A surface that mixes carboxylates with hydrocarbon poses an awkward problem for a binder. Its nonpolar groups are best covered, yet covering them risks stripping water from the neighboring charges, which then need other partners. The site considered here, on a polymer-forming cytoskeletal protein from Aquimarina, was such a surface, built mostly from loops. The binder was a nanobody. All structures and binding outcomes below came from computation, not from experiment.

Target sequence: MKDFTLVTEEELNQRINTKSLLPSEGDYGLDCLYYKGDLEIDNHWLFDDSFYEIADQFPEAEIGTIAIEGNLTIKGNLQISDRVFCLVITGNINCENYETFETEVYLGGNLKAKTFRDNDSLTTVKGELLVEKIYKPYEY

Starting nanobody: QVQLQESGGGLVQAGGSLRLSCAASGSPLSRGRRTWYRQAPGKQREWVATMYRFGSTEYASSVEGRFTLSRDNAKNTVYLQMNSLKPEDTAVYYCNLRALGVDYWGQGTQVTVSS

This is the structural model for those sequences.
């Protein structure tokens, strides 16, 4: 299990400048999980199960944002449910199938995946969107 | 703690209109998904319409084309404009807020459509 640090939104902004990068300015009034470095998830990050494994380490916190200062590689699929308001990756993301629901997402680098579906999310990709197939929201 | 307040219900003749409001306060979570449900006496609670967090909407087939959701972000309020009302729309209308996997419910507002 990877070691995330619990930080405030103000501390997160001091580290990675979220107020200027995010349309929301990163102001949700909630706690943040922060990781510095490249993060590799060996399998899928699906639904709420993977998030709860990390979030259970901070039972008194109400987590609204996950932030990675680095690259994120998921060897399987990424699917983000409505369990967080915001995901910030300062580097690149690489996964098989990418799907988000109602999430503010900022990527400072490229998004590489086979499939991409953005279901009522607010997504900023500063680099390139390198995907084989883009699905329309809720098109299954 | 999040508090939800429904308002705008009342008595109206068939073919008329009402606008329901669902105002949220008391928590940063108030910006979550908003859903209207309704429950008529002796019946199961029925989904009516959903406004997702970033503004897309979805409607039950029984109300599509007659009911419209809108939102005022400054007031943290979602509105349900109900036009061409029918007696079968008579129910207590409930607002739900879902945020970070948790549901919050208001107390409901009565809508009565007379023939």
């Amino acid at each position: 299990m990877k070691d995330f640090t619990l930080v405030t939104e103000e501390e997160l902004n001091q580290r990675i400048n979220t107020k200027s990068l995010l349309p929301s300015e990163g102001d949700y009034g909630l706690d943040c999980l922060y990781y510095k470095g490249d993060l590799e998830i060996d399998n899928h990050w699906l639904f709420d199960d993977s998030f709860y494994e990390i979030a259970d380490q901070f039972p008194e916190a109400e987590i609204g944002t996950i932030a990675i200062e680095g690259n994120l590689t998921i060897k399987g699929n990424l699917q983000i449910s409505d369990r967080v308001f915001c995901l910030v990756i300062t580097g690149n993301i690489n996964c098989e199938n990418y799907e988000t629901f109602e999430t503010e997402v900022y990527l400072g680098g490229n998004l590489k995946a086979k499939t991409f579906r953005d279901n009522d999310s607010l997504t900023t990709v500063k680099g390139e969107l390198l995907v084989e197939k883009i699905y329309k929201p809720y098109e299954y | 703690q999040v508090q939800l307040q429904e308002s705008g219900g009342g008595l109206v003749q068939a073919g008329g209109s009402l606008r329901l409001s669902c105002a949220a306060s008391g928590s940063p979570l108030s910006r979550g998904r908003r859903t209207w449900y309704r429950q008529a006496p002796g019946k199961q609670r029925e989904w009516v319409a959903t406004m997702y967090r970033f503004g897309s909407t979805e409607y039950a087939s029984s109300v599509e084309g007659r009911f419209t959701l809108s939102r005022d972000n400054a007031k943290n309020t979602v509105y349900l404009q109900m036009n061409s009302l029918k007696p079968e729309d008579t129910a207590v209308y409930y607002c739900n807020l879902r945020a970070l996997g948790v549901d919050y419910w208001g107390q409901g507002t009565q809508v009565t459509v007379s023939s």

Residues are numbered sequentially along each chain, not by an antibody scheme. In the starting model, the nanobody's CDR1 lay near target L30 and E62, its CDR2 against target E102 and D120, and its CDR3 by target D82 and F85. Each candidate was made from, and compared with, the best design so far, called the template.

## Candidate 1: F54->G and L100->W

Binder F54, in CDR2, rested against target E102, T103, E104, D120, S121 and L122. Binder L100, in CDR3, lay on target L30, V84 and F85. When F54->G and L100->W were tried together, predicted binding fell steeply. No reliable pose emerged. Removing one ring may have left a gap and adding another may have caused crowding, but these effects could not be separated.

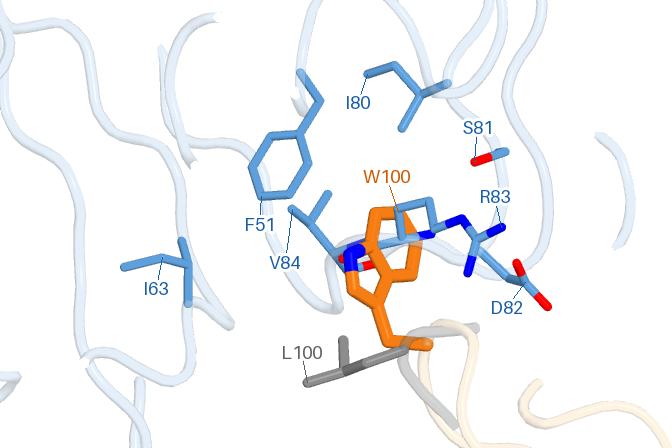
L100->W near target D82, R83 and V84, with the designs superimposed; in the close-ups, old side chains are gray, new ones orange and target residues blue. In every panel, a dashed line is a polar contact in that particular model; the text counts only contacts that most of the models share.

## Candidate 2: R53->L

The side chain of binder R53, in CDR2, hydrogen-bonded to target Y28 and to the backbone of target F85 and E102. As a result of R53->L, predicted affinity declined. Leucine still touched F85 and E102 and kept a main-chain bond to E102, but it could not replace the guanidinium's hydrogen bonds, which probably explained the loss.

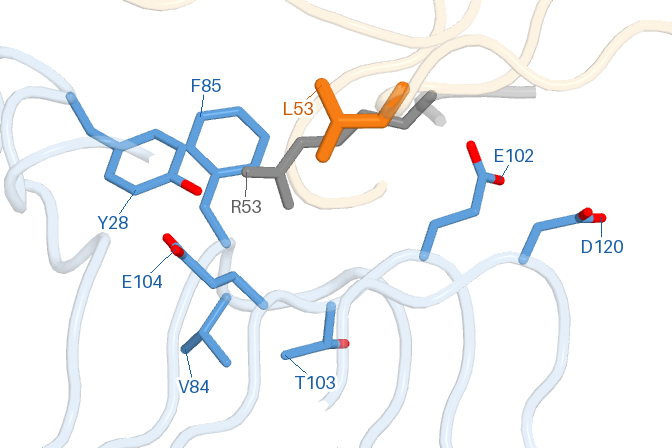
R53->L among target Y28, F85, E102 and D120.

## Candidate 3: A99->K and L100->F

Binder A99, in CDR3, sat against target F85, while binder L100 covered the nonpolar patch around that ring. The combination of A99->K and L100->F was computed to be highly unfavorable. The complex could not be modelled with confidence. Both replacements were larger, so crowding was plausible, though neither could be blamed individually.

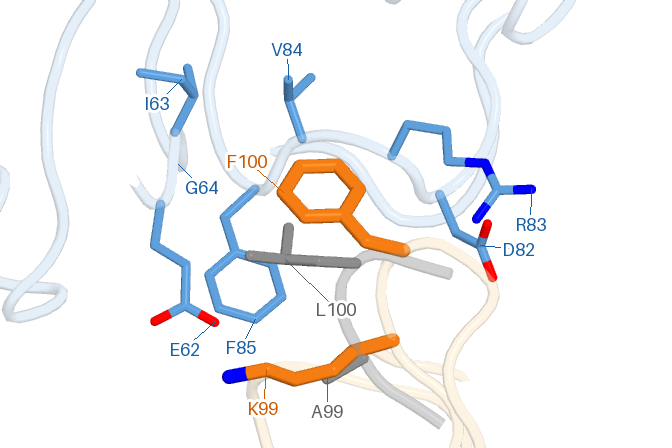
A99->K and L100->F near target D82, V84 and F85, with the designs superimposed.

## Candidate 4: F54->Y and L100->F

F54->Y added a hydroxyl to the binder ring lying between target E102 and L122, and L100->F altered the contact with target L30, V84 and F85. All told, this variant was predicted to bind far more weakly. Again no dependable pose was found. Sharing L100->F with the previous candidate made that substitution a suspect, without clearing the tyrosine.

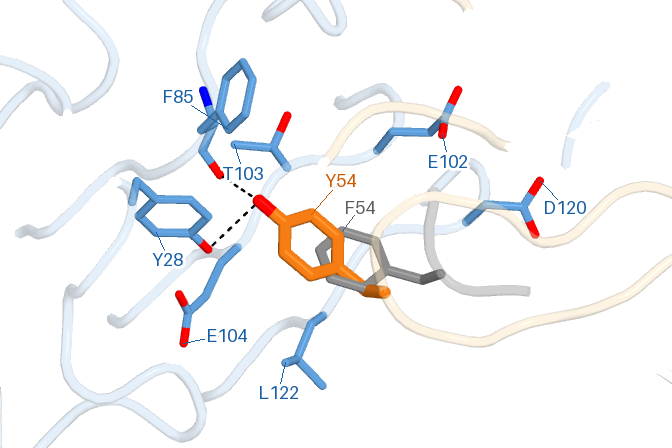
F54->Y beside target E102, T103, E104 and L122.

## Candidate 5: R53->P and S56->V

Binder R53 bonded to target Y28, F85 and E102, and binder S56, also in CDR2, hydrogen-bonded to target D120. With R53->P and S56->V, binding dropped in the model. The nanobody adopted a different pose, with P53 grazing target D118 and V56 against target I134. Losing hydrogen-bond donors at both positions may have released CDR2 from its original seat.

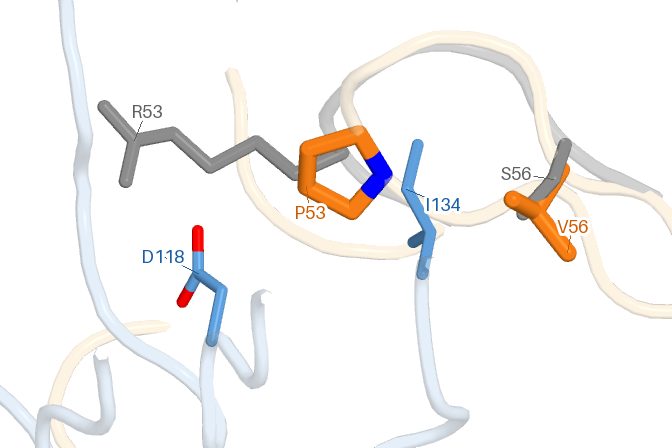
R53->P and S56->V with target D118 and I134, the designs superimposed.

## Candidate 6: L29->Y

Binder L29, in CDR1, touched target L30, E62 and F85. Through L29->Y, predicted affinity was neither gained nor lost to any clear degree. Tyrosine hydrogen-bonded to E62 and stayed against F85 but left target L30, apparently an even trade. The template kept its leucine.

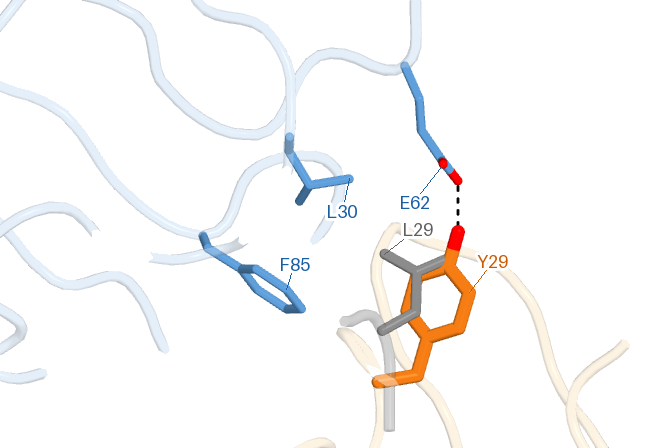
L29->Y near target L30, E62 and F85.

## Candidate 7: Y52->K

Binder Y52, in CDR2, leaned against two target carboxylates, E102 and D120. For this target, Y52->K was predicted to be favorable. Lysine preserved both contacts while adding a salt bridge to D120 and a hydrogen bond to target Y138. Charge pairing evidently outweighed losses elsewhere: binder R33 gave up its salt bridge to target D82, and binder R53 its packing against target Y28. This candidate became the template.

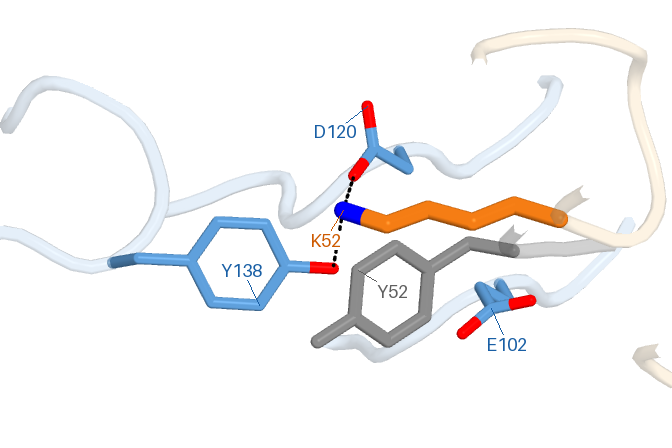
Y52->K with target E102, D120 and Y138.

## Candidate 8: F54->M and L100->N

In the new template, binder F54 lay on target E102 to E104, S121 and L122. Binder L100 touched target V84 and F85 and made a main-chain hydrogen bond with target D82. Overall, the variant carrying F54->M and L100->N bound much more weakly in the model. Methionine retained the ring's partners, whereas asparagine only brushed target R83, and binder R98 lost its salt bridge to D82. That pattern pointed toward position 100, though it did not isolate the cause.

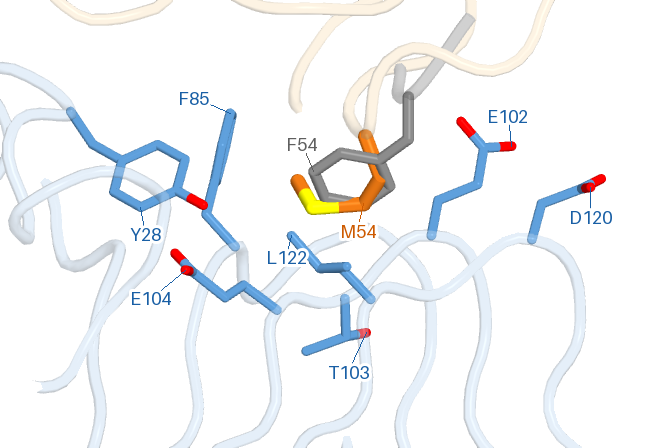
F54->M among target Y28, E102, E104 and L122.

## Candidate 9: F54->K and G101->D

Binder F54 covered the stretch from target E102 to L122, and binder G101, in CDR3, hydrogen-bonded to target D82, backbone to backbone. When F54->K and G101->D were tested, computed binding fell sharply. No credible pose remained. Lysine may have been a poor substitute for a flat ring despite the nearby acids, and aspartate may have been repelled by D82.

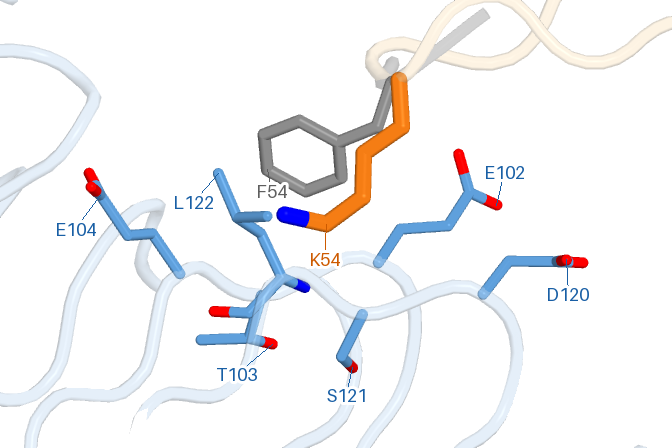
F54->K near target E102, E104, D120 and L122, with the designs superimposed.

## Candidate 10: A99->Y

Binder A99 offered only a methyl group to target F85. As a consequence of A99->Y, affinity was predicted to decrease. Tyrosine still met F85, but binder P28 lost target G29, binder L29 lost target L30 and F85, and binder E58 came near the like-charged target D120. The larger ring seemed to displace CDR1 without gaining a partner of its own.

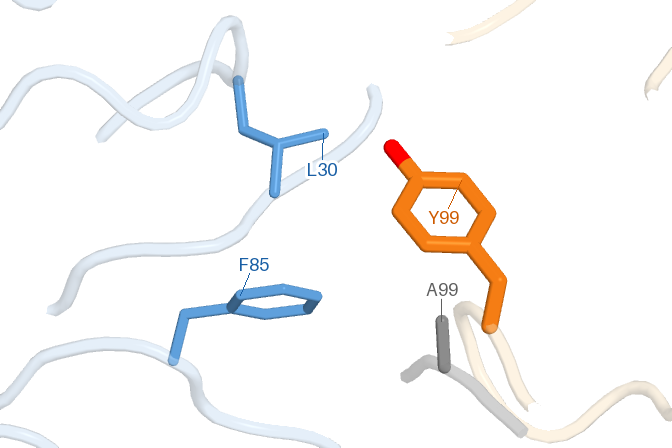
A99->Y beside target L30 and F85.

## Candidate 11: R53->D

Binder R53 still hydrogen-bonded to target Y28 and the backbone of target F85 and E102. The charge reversal R53->D was unfavorable by prediction. Aspartate scarcely reached F85, and binder K52 slipped off E102. As with leucine, the likely deficit was a long side chain able to donate hydrogen bonds, here compounded by a negative charge among acids.

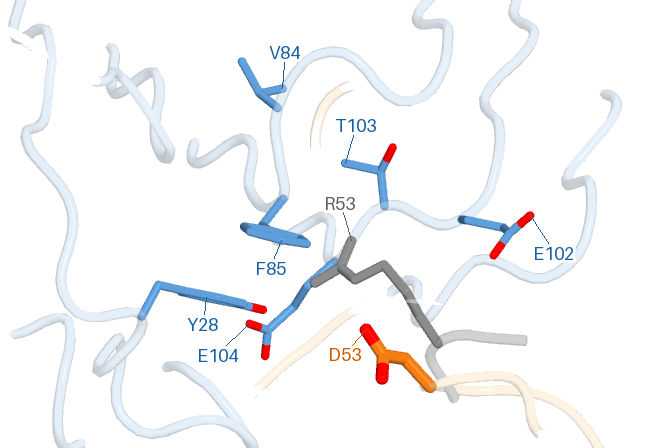
R53->D near target Y28, F85 and E102.

## Candidate 12: F54->W

Binder F54 fitted against target E102, T103, E104, S121 and L122. On balance, the F54->W variant was expected to bind more weakly. Tryptophan reached target Y28 and hydrogen-bonded to the E102 backbone, but lost T103. The contacts alone did not explain the decline; the larger ring may simply have fitted less well.

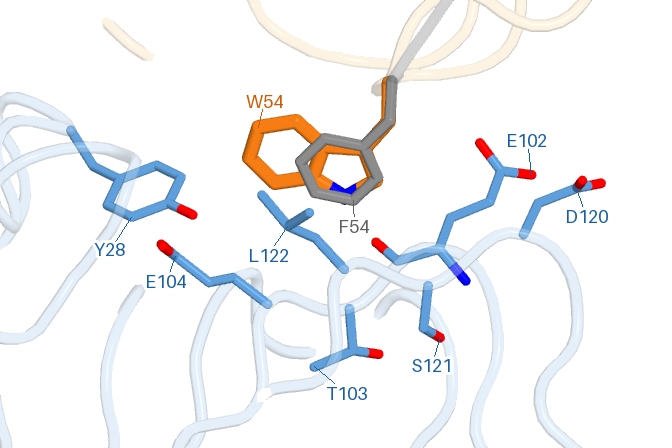
F54->W among target Y28, E102, T103, E104 and L122.

## Candidate 13: K52->W

Binder K52 formed a salt bridge with target D120 and a hydrogen bond with target Y138. When K52->W was tried, modelled binding dropped. Tryptophan lay against target E102, D120 and Y138 but made neither bond, and the return of the salt bridge between binder R33 and target D82 did not compensate. With tyrosine and tryptophan both inferior to lysine, charge appeared to matter more here than aromatic surface.

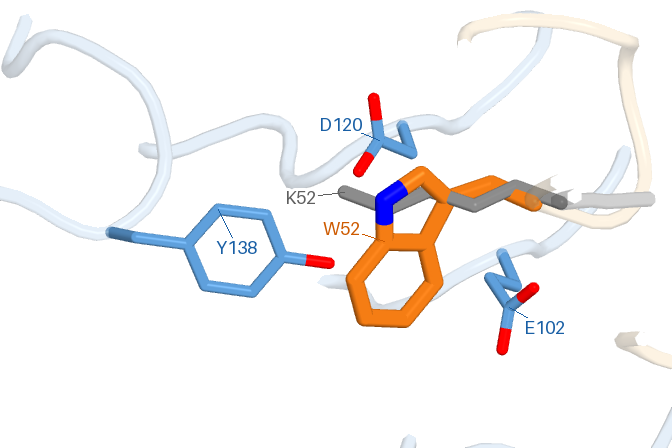
K52->W with target E102, D120 and Y138.

## Candidate 14: P28->G

Binder P28, in CDR1, rested on target G29 and L30. As a result of P28->G, predicted affinity rose. Glycine itself made only glancing contacts, while binder R31 settled onto target F85 and binder L29 left it. Removing proline's constraint may have let the loop find a better fit. The substitution was carried into the template.

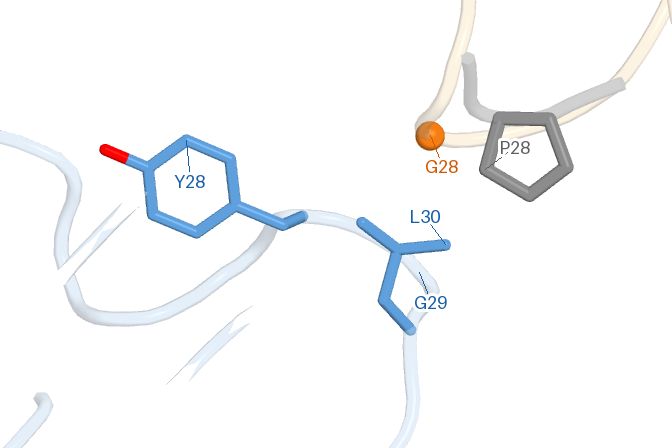
P28->G beside target Y28, G29 and L30.

## Candidate 15: R31->K and G101->I

Binder R31, in CDR1, hydrogen-bonded to the backbone of target D27 and lay against target Y28 and F85. Binder G101 paired with the main chain of target D82. Together, R31->K and G101->I were strongly unfavorable in the model. Lysine just reached target S24, and isoleucine met target I54 and A55. Binder A99 left F85, and binder L100 lost its bond to D82. Both loops appeared to have shifted, and either substitution could have contributed.

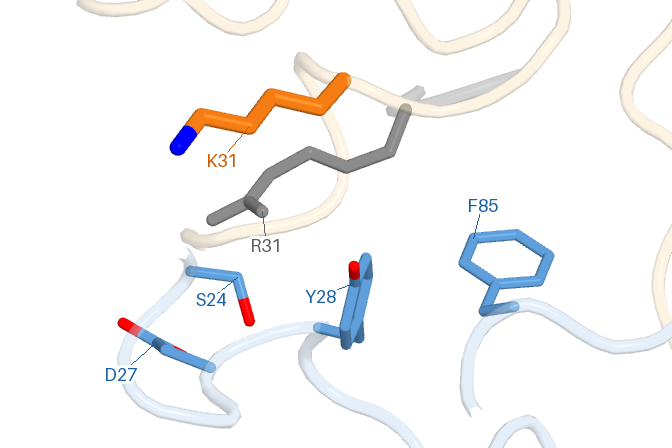
R31->K near target S24, D27, Y28 and F85.

## Candidate 16: F54->N

Binder F54 remained against target E102 to E104, S121 and L122. All told, the F54->N variant was predicted to bind far more weakly. Asparagine abandoned those partners for target D120, hydrogen-bonding to its backbone, while binder R53 lost its bond to target F85. Taken with the tryptophan result, this suggested a need for a nonpolar side chain of about phenylalanine's size and shape.

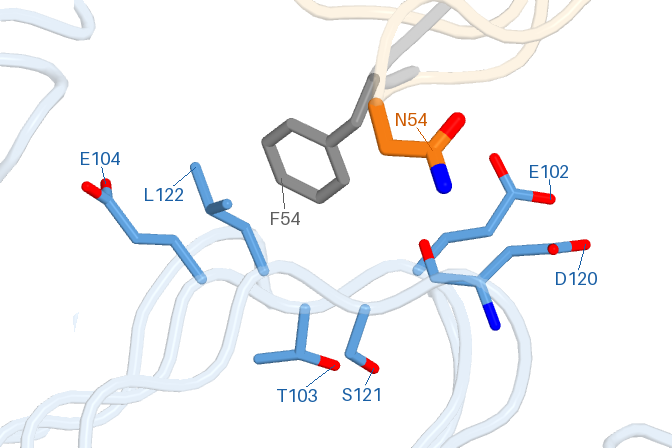
F54->N near target E102, E104, D120 and L122.

## Candidate 17: G101->Y

Binder G101 touched target D82 through main-chain atoms alone. With G101->Y, computed binding dropped steeply. Tyrosine lay against target I54 and A55 and bonded to the backbone of target A61, but the D82 pairing vanished, and binder R31 and R53 lost their backbone partners at target D27 and F85. Every replacement of this glycine had accompanied a large predicted loss, and this one acted alone, implying that the original arrangement had little room for a side chain.

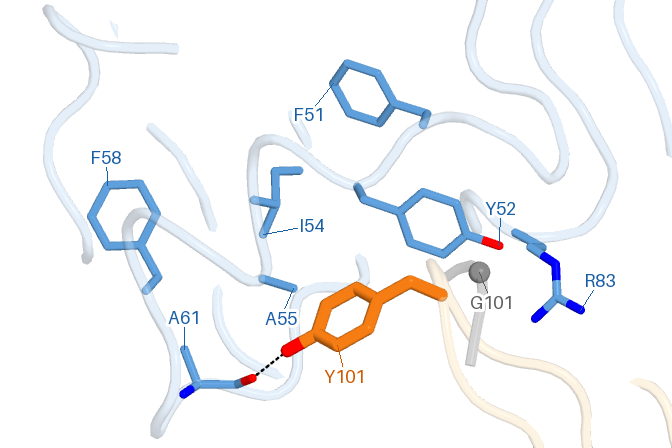
G101->Y near target I54, A55 and A61, with the designs superimposed.

## Candidate 18: L29->K and S30->V

Binder L29 touched target L30 and E62, whereas binder S30, next to it in CDR1, had no persistent partner. Following L29->K and S30->V, affinity was gained in the model. Lysine formed a salt bridge with E62, valine made no lasting contact, and binder L100 regained target L30. The ion pair was the likeliest cause, since neutral tyrosine had brought no gain, but an indirect effect of valine could not be excluded. Both substitutions were kept.

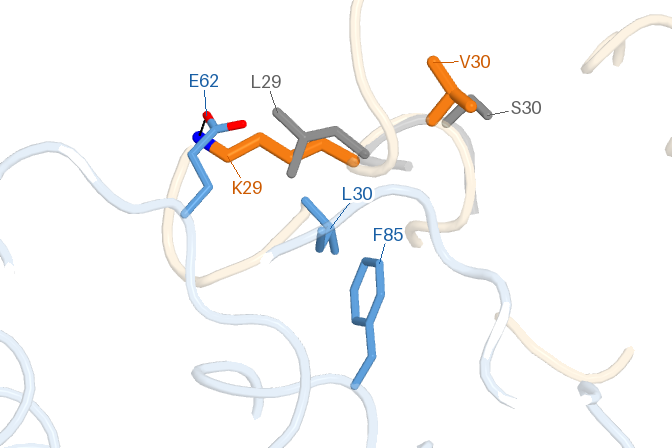
L29->K and S30->V near target L30, E62 and F85.

## What the site favored

The best design carried P28->G, L29->K, S30->V and Y52->K. It was predicted to bind far better than the starting nanobody, with a confidently modelled interface.

Final nanobody: QVQLQESGGGLVQAGGSLRLSCAASGSGKVRGRRTWYRQAPGKQREWVATMKRFGSTEYASSVEGRFTLSRDNAKNTVYLQMNSLKPEDTAVYYCNLRALGVDYWGQGTQVTVSS

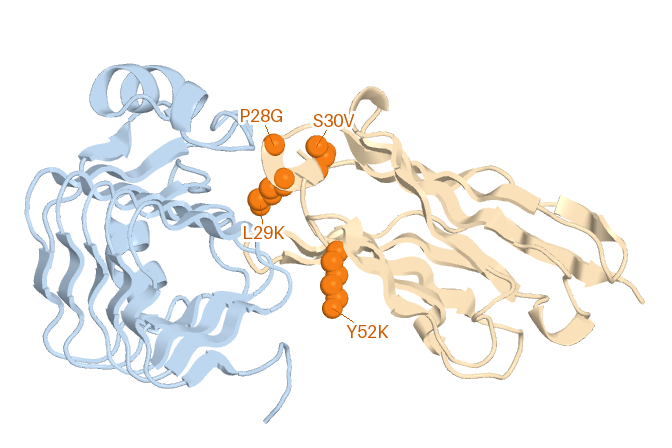
The final complex, with the target pale blue, the binder pale orange and the side chains that differ from the start as orange spheres.

The predictions favored positive charges placed where they could pair with particular acids: binder K52 with target D120 and, less certainly, binder K29 with target E62. Binder R33 and R98, never varied, formed salt bridges with target E102 and D82. Binder R53 supplied long-reaching donors for the backbone of target F85 and E102, supported by hydrogen bonds from binder R31 to the target D27 backbone and from binder S56 to target D120.

Among these polar contacts, the models preferred closely sized side chains: phenylalanine at binder position 54 against target E102 to E104 and L122, alanine at 99 against target F85, and leucine at 100 on target L30, V84 and F85, although that leucine was never varied alone. Glycine suited binder position 28, probably for its flexibility, and 101, where the main chain met target D82. The predictions argued against added bulk at binder positions 99 to 101, aromatic rings at 52, nonpolar or acidic residues at 53, and a larger ring or small polar group at 54.